User: A helix of my target, a bacterial GIY-YIG domain-containing protein, carries a tryptophan at the site where a 92-residue minibinder is modelled.

Target: MISVKNIYLLPKVSGVYKVIDGQGTIIYVGQSKNIYRRWNNGHHILPKIIRECGDNTLIDWVEVPEWLLNRVENMTVSFYQPKFNRKTPPVV

Starting binder: DSASTENEFFNAFVNLLQFLAYIEKGKGKSKKELKEMRRRLRRLIKKFKARVEKHVKDDSPKTQSMLDLLDDLLRMLDEAEERERREEAKQQ

A model of the two together, with the target as the first chain:
């Protein structure tokens, strides 16, 4: 787990990551085949995180095999329901 | 809903995925070592699945998605075991 100020410390692994605000709430979940590269090449959510939650926000991650990335991300989104993730329409 | 209990189960689930990632990398491990590690992962998945089914009675999409993934992992590990069994029989 690291601060968003220290994204250069993120590992070059495939996995699912969580963004955690100052109150411990999971606010964004994503996945990448290379977490380091994803965050160090202008991640689209980073300006929103800093603007709305400050630069002391944390990133945590789990290494996941590439073939499981989509499923684990979806489960993690379903588990935490993070406010910055895109929501799908309800299925009735 | 017990958020503490769900966090505990999700963390245990994540640890199983990290073990799978370790096995799939195969770094410095013999075929025999990887076979034993897959068997150990299979036992851990079965035990965890039983815990989830015993202590979590809801049909929530997040619980079902986790159980579905665990079943897929068990099927994959069973197929690997069957393949190894066929290979051993050919060497007799």
């Amino acid at each position: 787990m690291i601060s968003v100020k220290n994204i250069y410390l993120l590992p070059k692994v495939s996995g699912v990551y969580k963004v955690i605000d100052g109150q411990g709430t999971i606010i964004y979940v994503g996945q990448s085949k290379n977490i380091y590269r994803r965050w160090n090449n202008g991640h689209h959510i980073l300006p929103k995180i800093i603007r709305e939650c400050g630069d002391n926000t944390l990133i945590d991650w789990v290494e996941v095999p590439e073939w499981l990335l989509n499923r684990v991300e979806n489960m993690t989104v379903s588990f935490y329901q993070p406010k910055f993730n895109r929501k799908t329409p309800p299925v009735v | 809903d017990s958020a503490s209990t769900e966090n505990e189960f999700f963390n245990a689930f994540v640890n199983l995925l990290q073990f799978l990632a370790y096995i799939e990398k195969g770094k410095g491990k013999s075929k025999k070592e990887l076979k034993e590690m897959r068997r150990r992962l299979r036992r851990l998945i079965k035990k965890f699945k039983a815990r989830v089914e015993k202590h979590v009675k809801d049909d929530s999409p997040k619980t079902q998605s986790m159980l579905d993934l665990l079943d897929d992992l068990l099927r994959m590990l069973d197929e690997a075991e069957e393949r190894e069994r066929r290979e051993e029989a050919k060497q007799q």

How do they meet?

Reply: The target's Trp67 touches the binder's first and third helices, which also lie along a largely nonpolar surface from target Val62 to Tyr80. All structures and outcomes here are computed predictions, and none is measured. Each mutant of the binder is compared with the incumbent, the best design so far.

User: What do Gln18Arg and Ser65Pro do?

Reply: This mutant comes out ahead in the prediction and becomes the incumbent. Arg18, in the first helix, rests on target Val62 as glutamine did, while the binder's new Pro65, in the third, only grazes target Met75, which serine lay against. These contacts don't explain the gain.

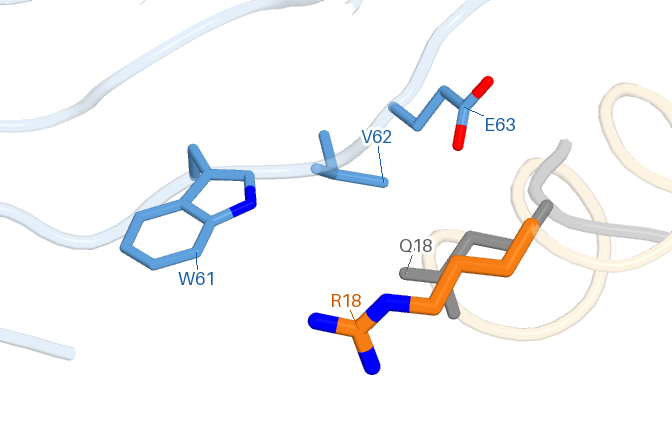
Gln18Arg near target Val62 and Glu63, with the old side chain gray, the new orange and target residues blue. Each close-up shows one of several predicted models, with close polar atoms joined by dashes; a bond that most other predictions lack is treated as absent in the text.

User: And Phe10Ser with Leu17His?

Reply: They are predicted to be very harmful, leaving no reliable pose. Phe10 covered target Met75, Thr76, Phe79 and Tyr80, and Leu17 met target Val72. Polar replacements probably suit this greasy surface poorly.

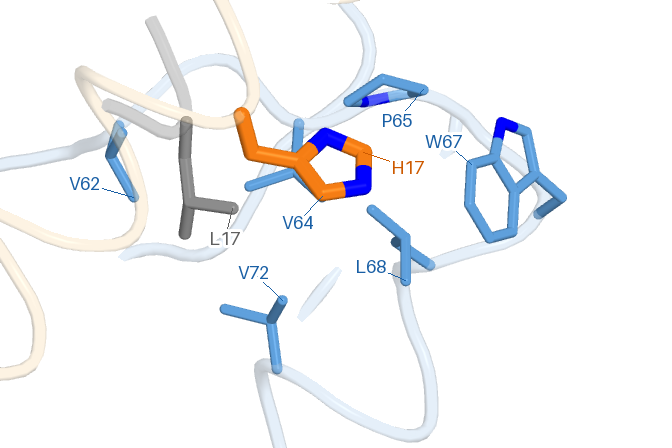
Leu17His overlaid on the earlier pose, near target Val64 and Val72.

User: What about Glu24Pro and Lys25Arg?

Reply: The pair is expected to hurt. Position 24 loses its contact with target Pro65 and its hydrogen bond to target Trp67, and position 25 loses its salt bridge to target Glu63. Proline may distort the first helix, since binder Leu20 and Ala21 also let go.

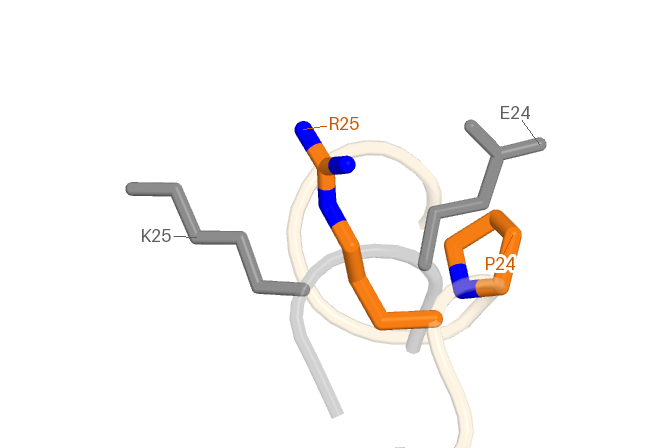
Glu24Pro and Lys25Arg, with the old binder overlaid on the new pose.

User: Leu17Trp together with Arg18Pro?

Reply: That mutant falls far behind in the prediction, and its placement is uncertain. Tryptophan may be too large for leucine's spot on target Val72, and proline, replacing the arginine on target Val62, may break the helix.

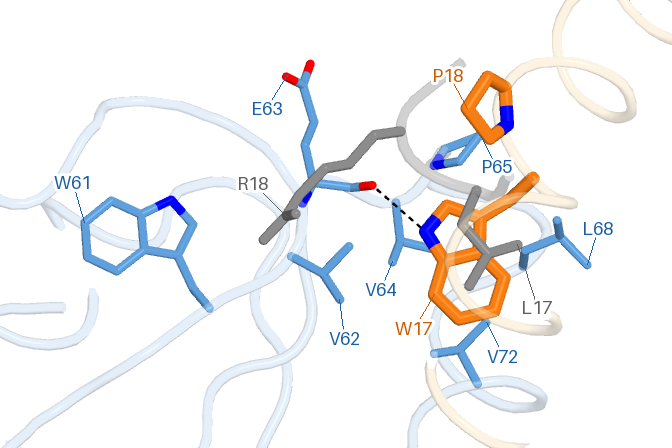
Leu17Trp and Arg18Pro near target Val62 and Val72.

User: How do Leu20Phe and Leu69Tyr fare?

Reply: They are expected to hurt badly, and no dependable pose emerges. Leu20 lay on target Pro65, and Leu69, in the third helix, on target Leu68, Arg71 and Met75. Rigid rings may not fit those spaces.

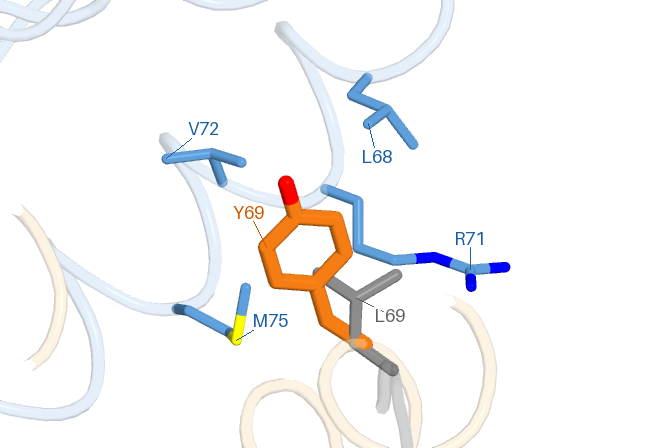
Leu69Tyr near target Leu68, Arg71 and Met75.

User: What happens with Asn7Met and Glu24Ile?

Reply: They are predicted to be very helpful, and both enter the incumbent. Asn7 only brushed target Phe79, whereas Met7 lies against it and Tyr80, taking the latter over from binder Phe10. Ile24 stays on target Pro65 but gives up the hydrogen bond to Trp67. Binder Met66 also reaches target Phe79. Extra nonpolar burial is a plausible cause, though neither mutation can be credited alone.

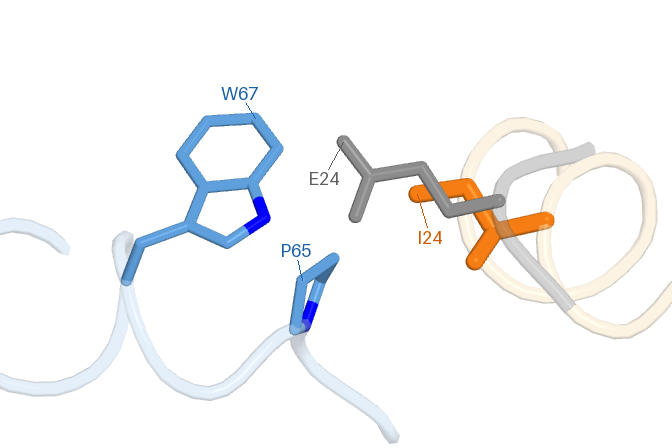
Glu24Ile beside target Pro65 and Trp67.

User: Phe10Arg plus Leu69Ala?

Reply: This mutant comes out far behind in the prediction, in a shifted pose. Arg10 trades phenylalanine's contacts for packing and a backbone hydrogen bond at target Tyr80. Ala69 leaves target Leu68 and Arg71, touching Met75 and Phe79, and binder Met7 loses its aromatic partners. The original side chains probably held the helices in register.

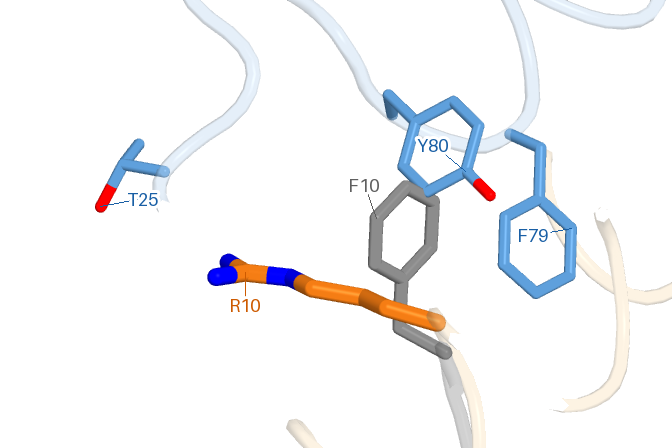
Phe10Arg near target Phe79 and Tyr80, with the old binder overlaid on the new pose.

User: And Met7Tyr with Phe10Leu?

Reply: A large loss is predicted, with no trustworthy pose. Both positions stay largely hydrophobic, so the target patch around Met75, Phe79 and Tyr80 that they covered seems to care about shape too.

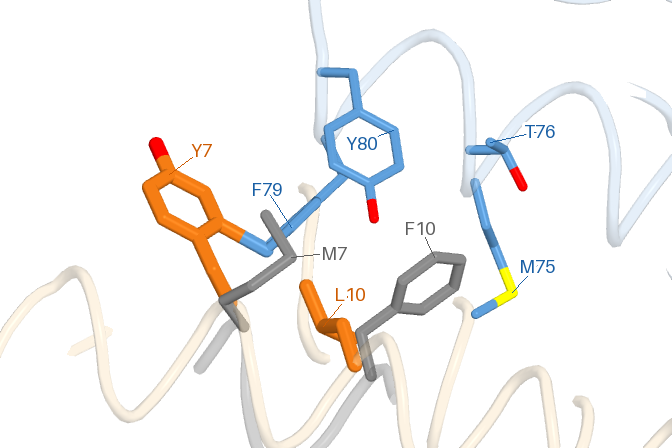
Met7Tyr and Phe10Leu near target Met75, Phe79 and Tyr80.

User: What of Asn11Glu and Ile24Leu?

Reply: They are predicted to be harmless but no improvement, so the incumbent stays. Glu11 drops asparagine's faint touch on target Tyr80. Leu24 meets target Pro65 as isoleucine did, although binder Leu20 slips off it. Either aliphatic shape appears to serve at 24.

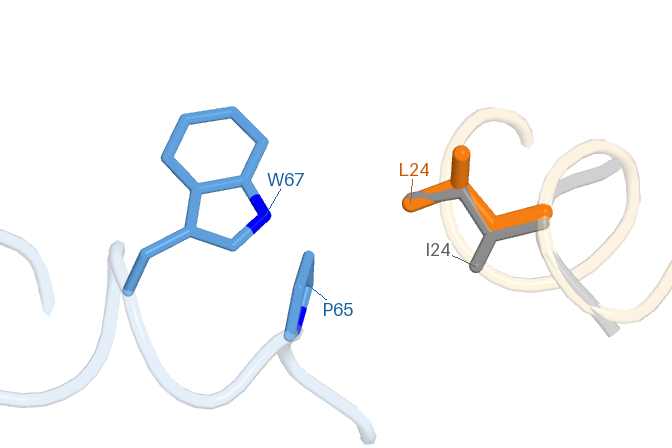
Ile24Leu beside target Pro65 and Trp67.

User: Leu17Met and Leu69Phe?

Reply: The prediction puts them far behind, without a settled pose. The leucines met target Val72 and the Leu68, Arg71 and Met75 patch, respectively. A longer chain or a ring may fit poorly against that target helix.

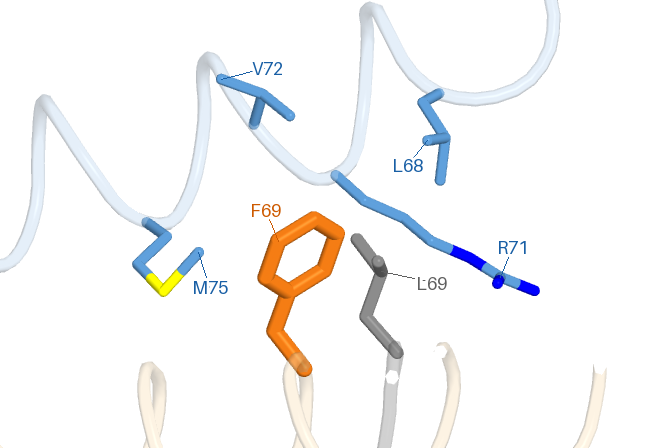
Leu69Phe near target Leu68, Arg71 and Met75.

User: How about Leu20Asn with Met66Gly?

Reply: These are expected to hurt greatly, and the binder's position is unresolved. They remove nonpolar cover from target Pro65 and Phe79, and glycine may also loosen the third helix.

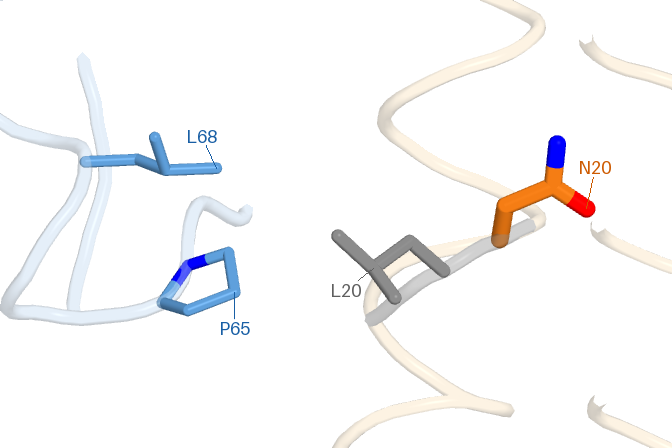
Leu20Asn near target Pro65 and Leu68.

User: What do Leu17Ile and Ala21Val do?

Reply: They are expected to help, and both are carried forward. Position 17 moves from target Val72 to Val64. Where alanine touched target Glu63, Val21 also reaches Val64 and Pro65. Compact, branched side chains seem to suit this stretch of the target, although binder Leu20 and Met66 lose their contacts.

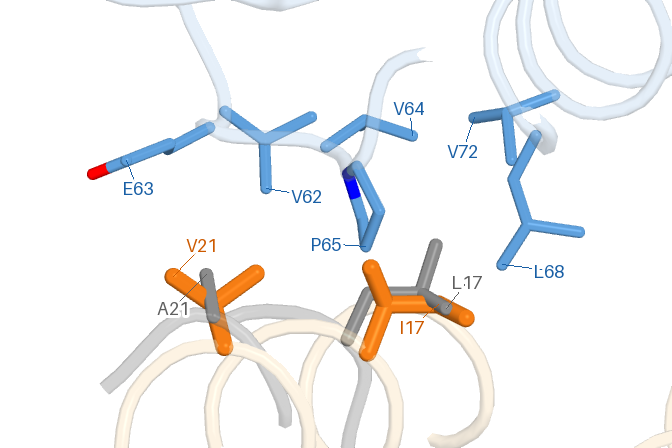
Leu17Ile and Ala21Val near target Glu63, Val64, Pro65 and Val72.

User: And Met7Phe with Asp72Thr?

Reply: That pair is predicted to be very harmful. Phe7 keeps methionine's partners, target Phe79 and Tyr80, but neutral Thr72 cannot make aspartate's salt bridge to target Arg71, and binder Val21 leaves target Val64. The lost charge pair is a likely cause, though the ring may contribute.

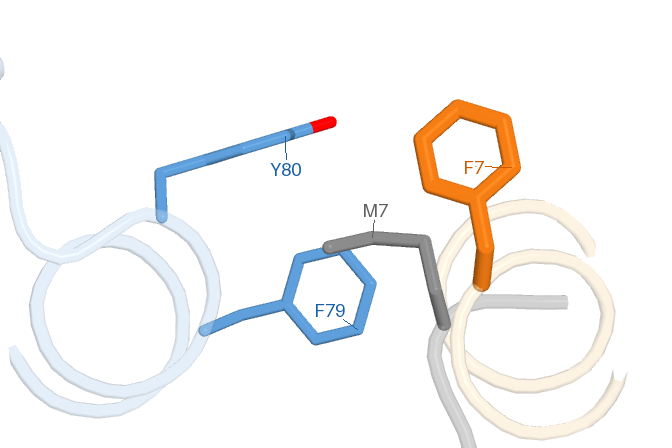
Met7Phe beside target Phe79 and Tyr80.

User: Phe10Leu combined with Leu73Ile?

Reply: The mutant trails far behind in the prediction. Leu10 keeps target Met75 and Phe79 but swaps Thr76 for Tyr80. Ile73 settles on target Leu68, which leucine only skimmed, while binder Arg18 leaves target Val62. Both mutants with Leu10 suffer, suggesting that the ring matters.

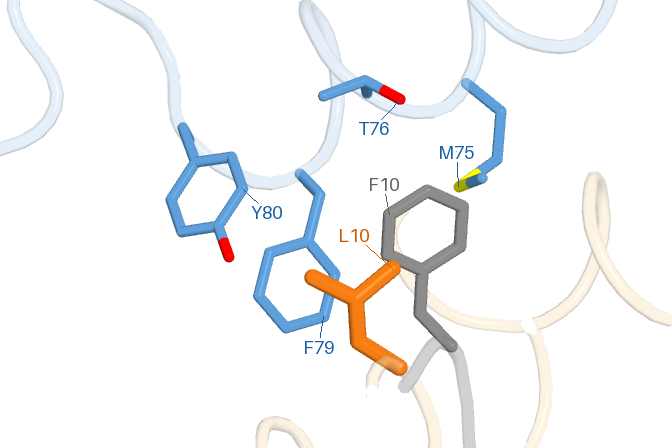
Phe10Leu near target Met75, Thr76, Phe79 and Tyr80.

User: What about Arg18Leu and Val21Tyr?

Reply: They are expected to hurt severely, and the pose moves. Position 18 goes from target Val62 to Val64, and Tyr21 abandons valine's site for target Trp67 and Leu68. Binder Ile17 and Ile24 lose their partners, as though tyrosine's bulk displaces the helix.

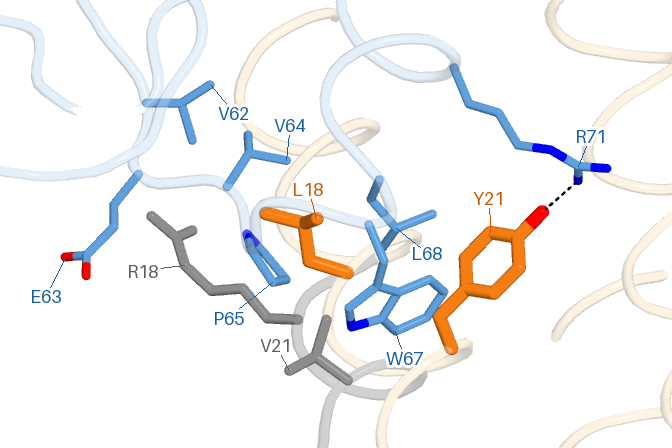
Arg18Leu and Val21Tyr near target Val64, Trp67 and Leu68, with the old binder overlaid on the new pose.

User: Arg18Ala with Met76Arg?

Reply: This one comes out behind in the prediction. Alanine seems too short to stay on target Val62. Arg76, in the third helix, lies on target Trp67 as methionine did, so the lost contact at 18 is the more visible explanation.

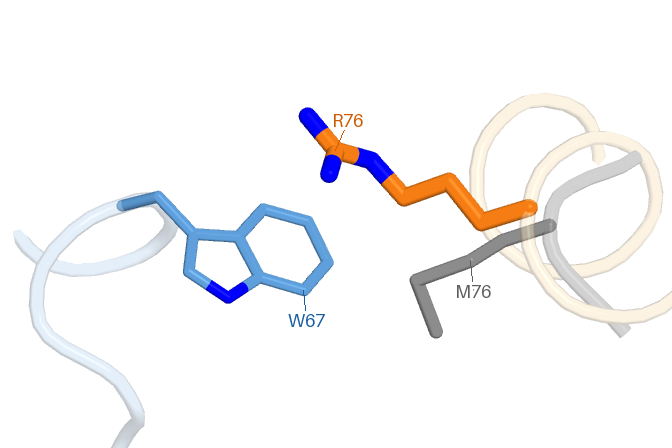
Met76Arg beside target Trp67.

User: And Arg18His with Val21Glu?

Reply: They are predicted to be very harmful, with no convincing pose. Histidine replaces the long chain on target Val62. Glutamate puts a negative charge where valine touched target Glu63, Val64 and Pro65, inviting repulsion.

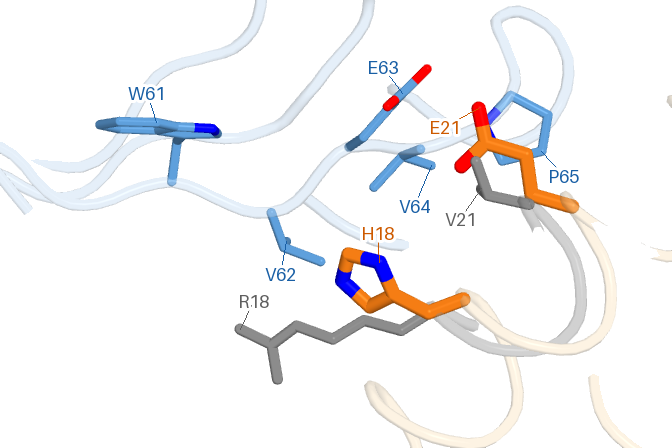
Arg18His and Val21Glu overlaid on the earlier pose, near target Val62 and Glu63.

User: How do Asn11Ala and Lys25Leu fare?

Reply: The prediction leaves them far behind and cannot place the binder firmly. Asn11 hardly met target Tyr80, and glutamate was tolerated there, so suspicion falls on removing Lys25's salt bridge to target Glu63.

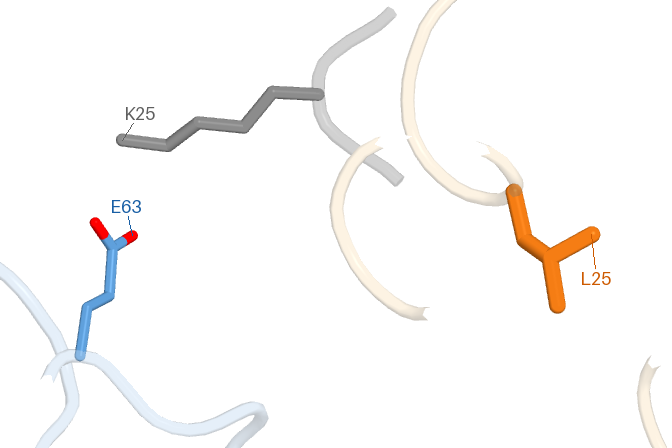
Lys25Leu overlaid on the earlier pose, beside target Glu63.

User: Glu6Gln together with Leu69Tyr?

Reply: They are expected to hurt greatly, and the binder shifts. Gln6 stays on target Phe79, but Tyr69 leaves target Leu68 and Arg71 for Met75 and a hydrogen bond to Ser78. Binder Phe10, Ile17 and Val21 each lose contact with part of the site, probably outweighing that bond.

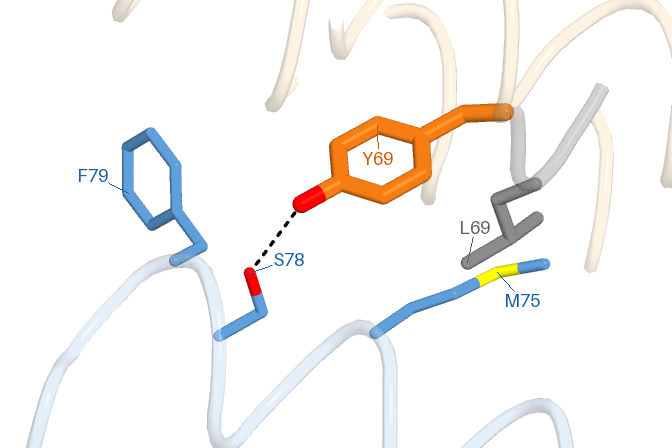
Leu69Tyr near target Met75 and Ser78, with the old binder overlaid on the new pose.

User: Which design is best overall?

Reply: The incumbent carrying Asn7Met, Leu17Ile, Gln18Arg, Ala21Val, Glu24Ile and Ser65Pro comes out far ahead of the start in the prediction, with a confidently modelled interface.

Final binder: DSASTEMEFFNAFVNLIRFLVYIIKGKGKSKKELKEMRRRLRRLIKKFKARVEKHVKDDSPKTQPMLDLLDDLLRMLDEAEERERREEAKQQ

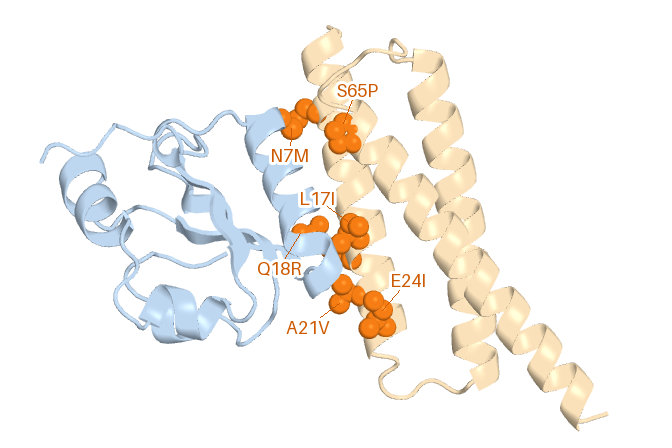
The final complex, with the target pale blue, the binder pale orange and the mutated side chains as orange spheres.

User: What does this target want from a binder?

Reply: The predictions favor closely fitted nonpolar side chains, though the mutations come in pairs, so individual preferences are inferences. Binder Met7 and Phe10 cover the target's Met75 to Tyr80 patch, helped by Phe13. Ile17, Val21 and isoleucine or leucine at 24 suit target Val64 and Pro65, while Val14 and a long side chain at 18 meet target Val62. Leu69 fits against target Leu68 and Arg71, and Met76 covers target Trp67.

They also favor keeping the salt bridges from binder Lys25 to target Glu63 and from binder Asp72 to target Arg71. They disfavor replacing Phe10 or Leu69, aromatic rings at 7, 17, 20 or 21, a negative charge at 21, and proline at 18 or 24 in the first helix.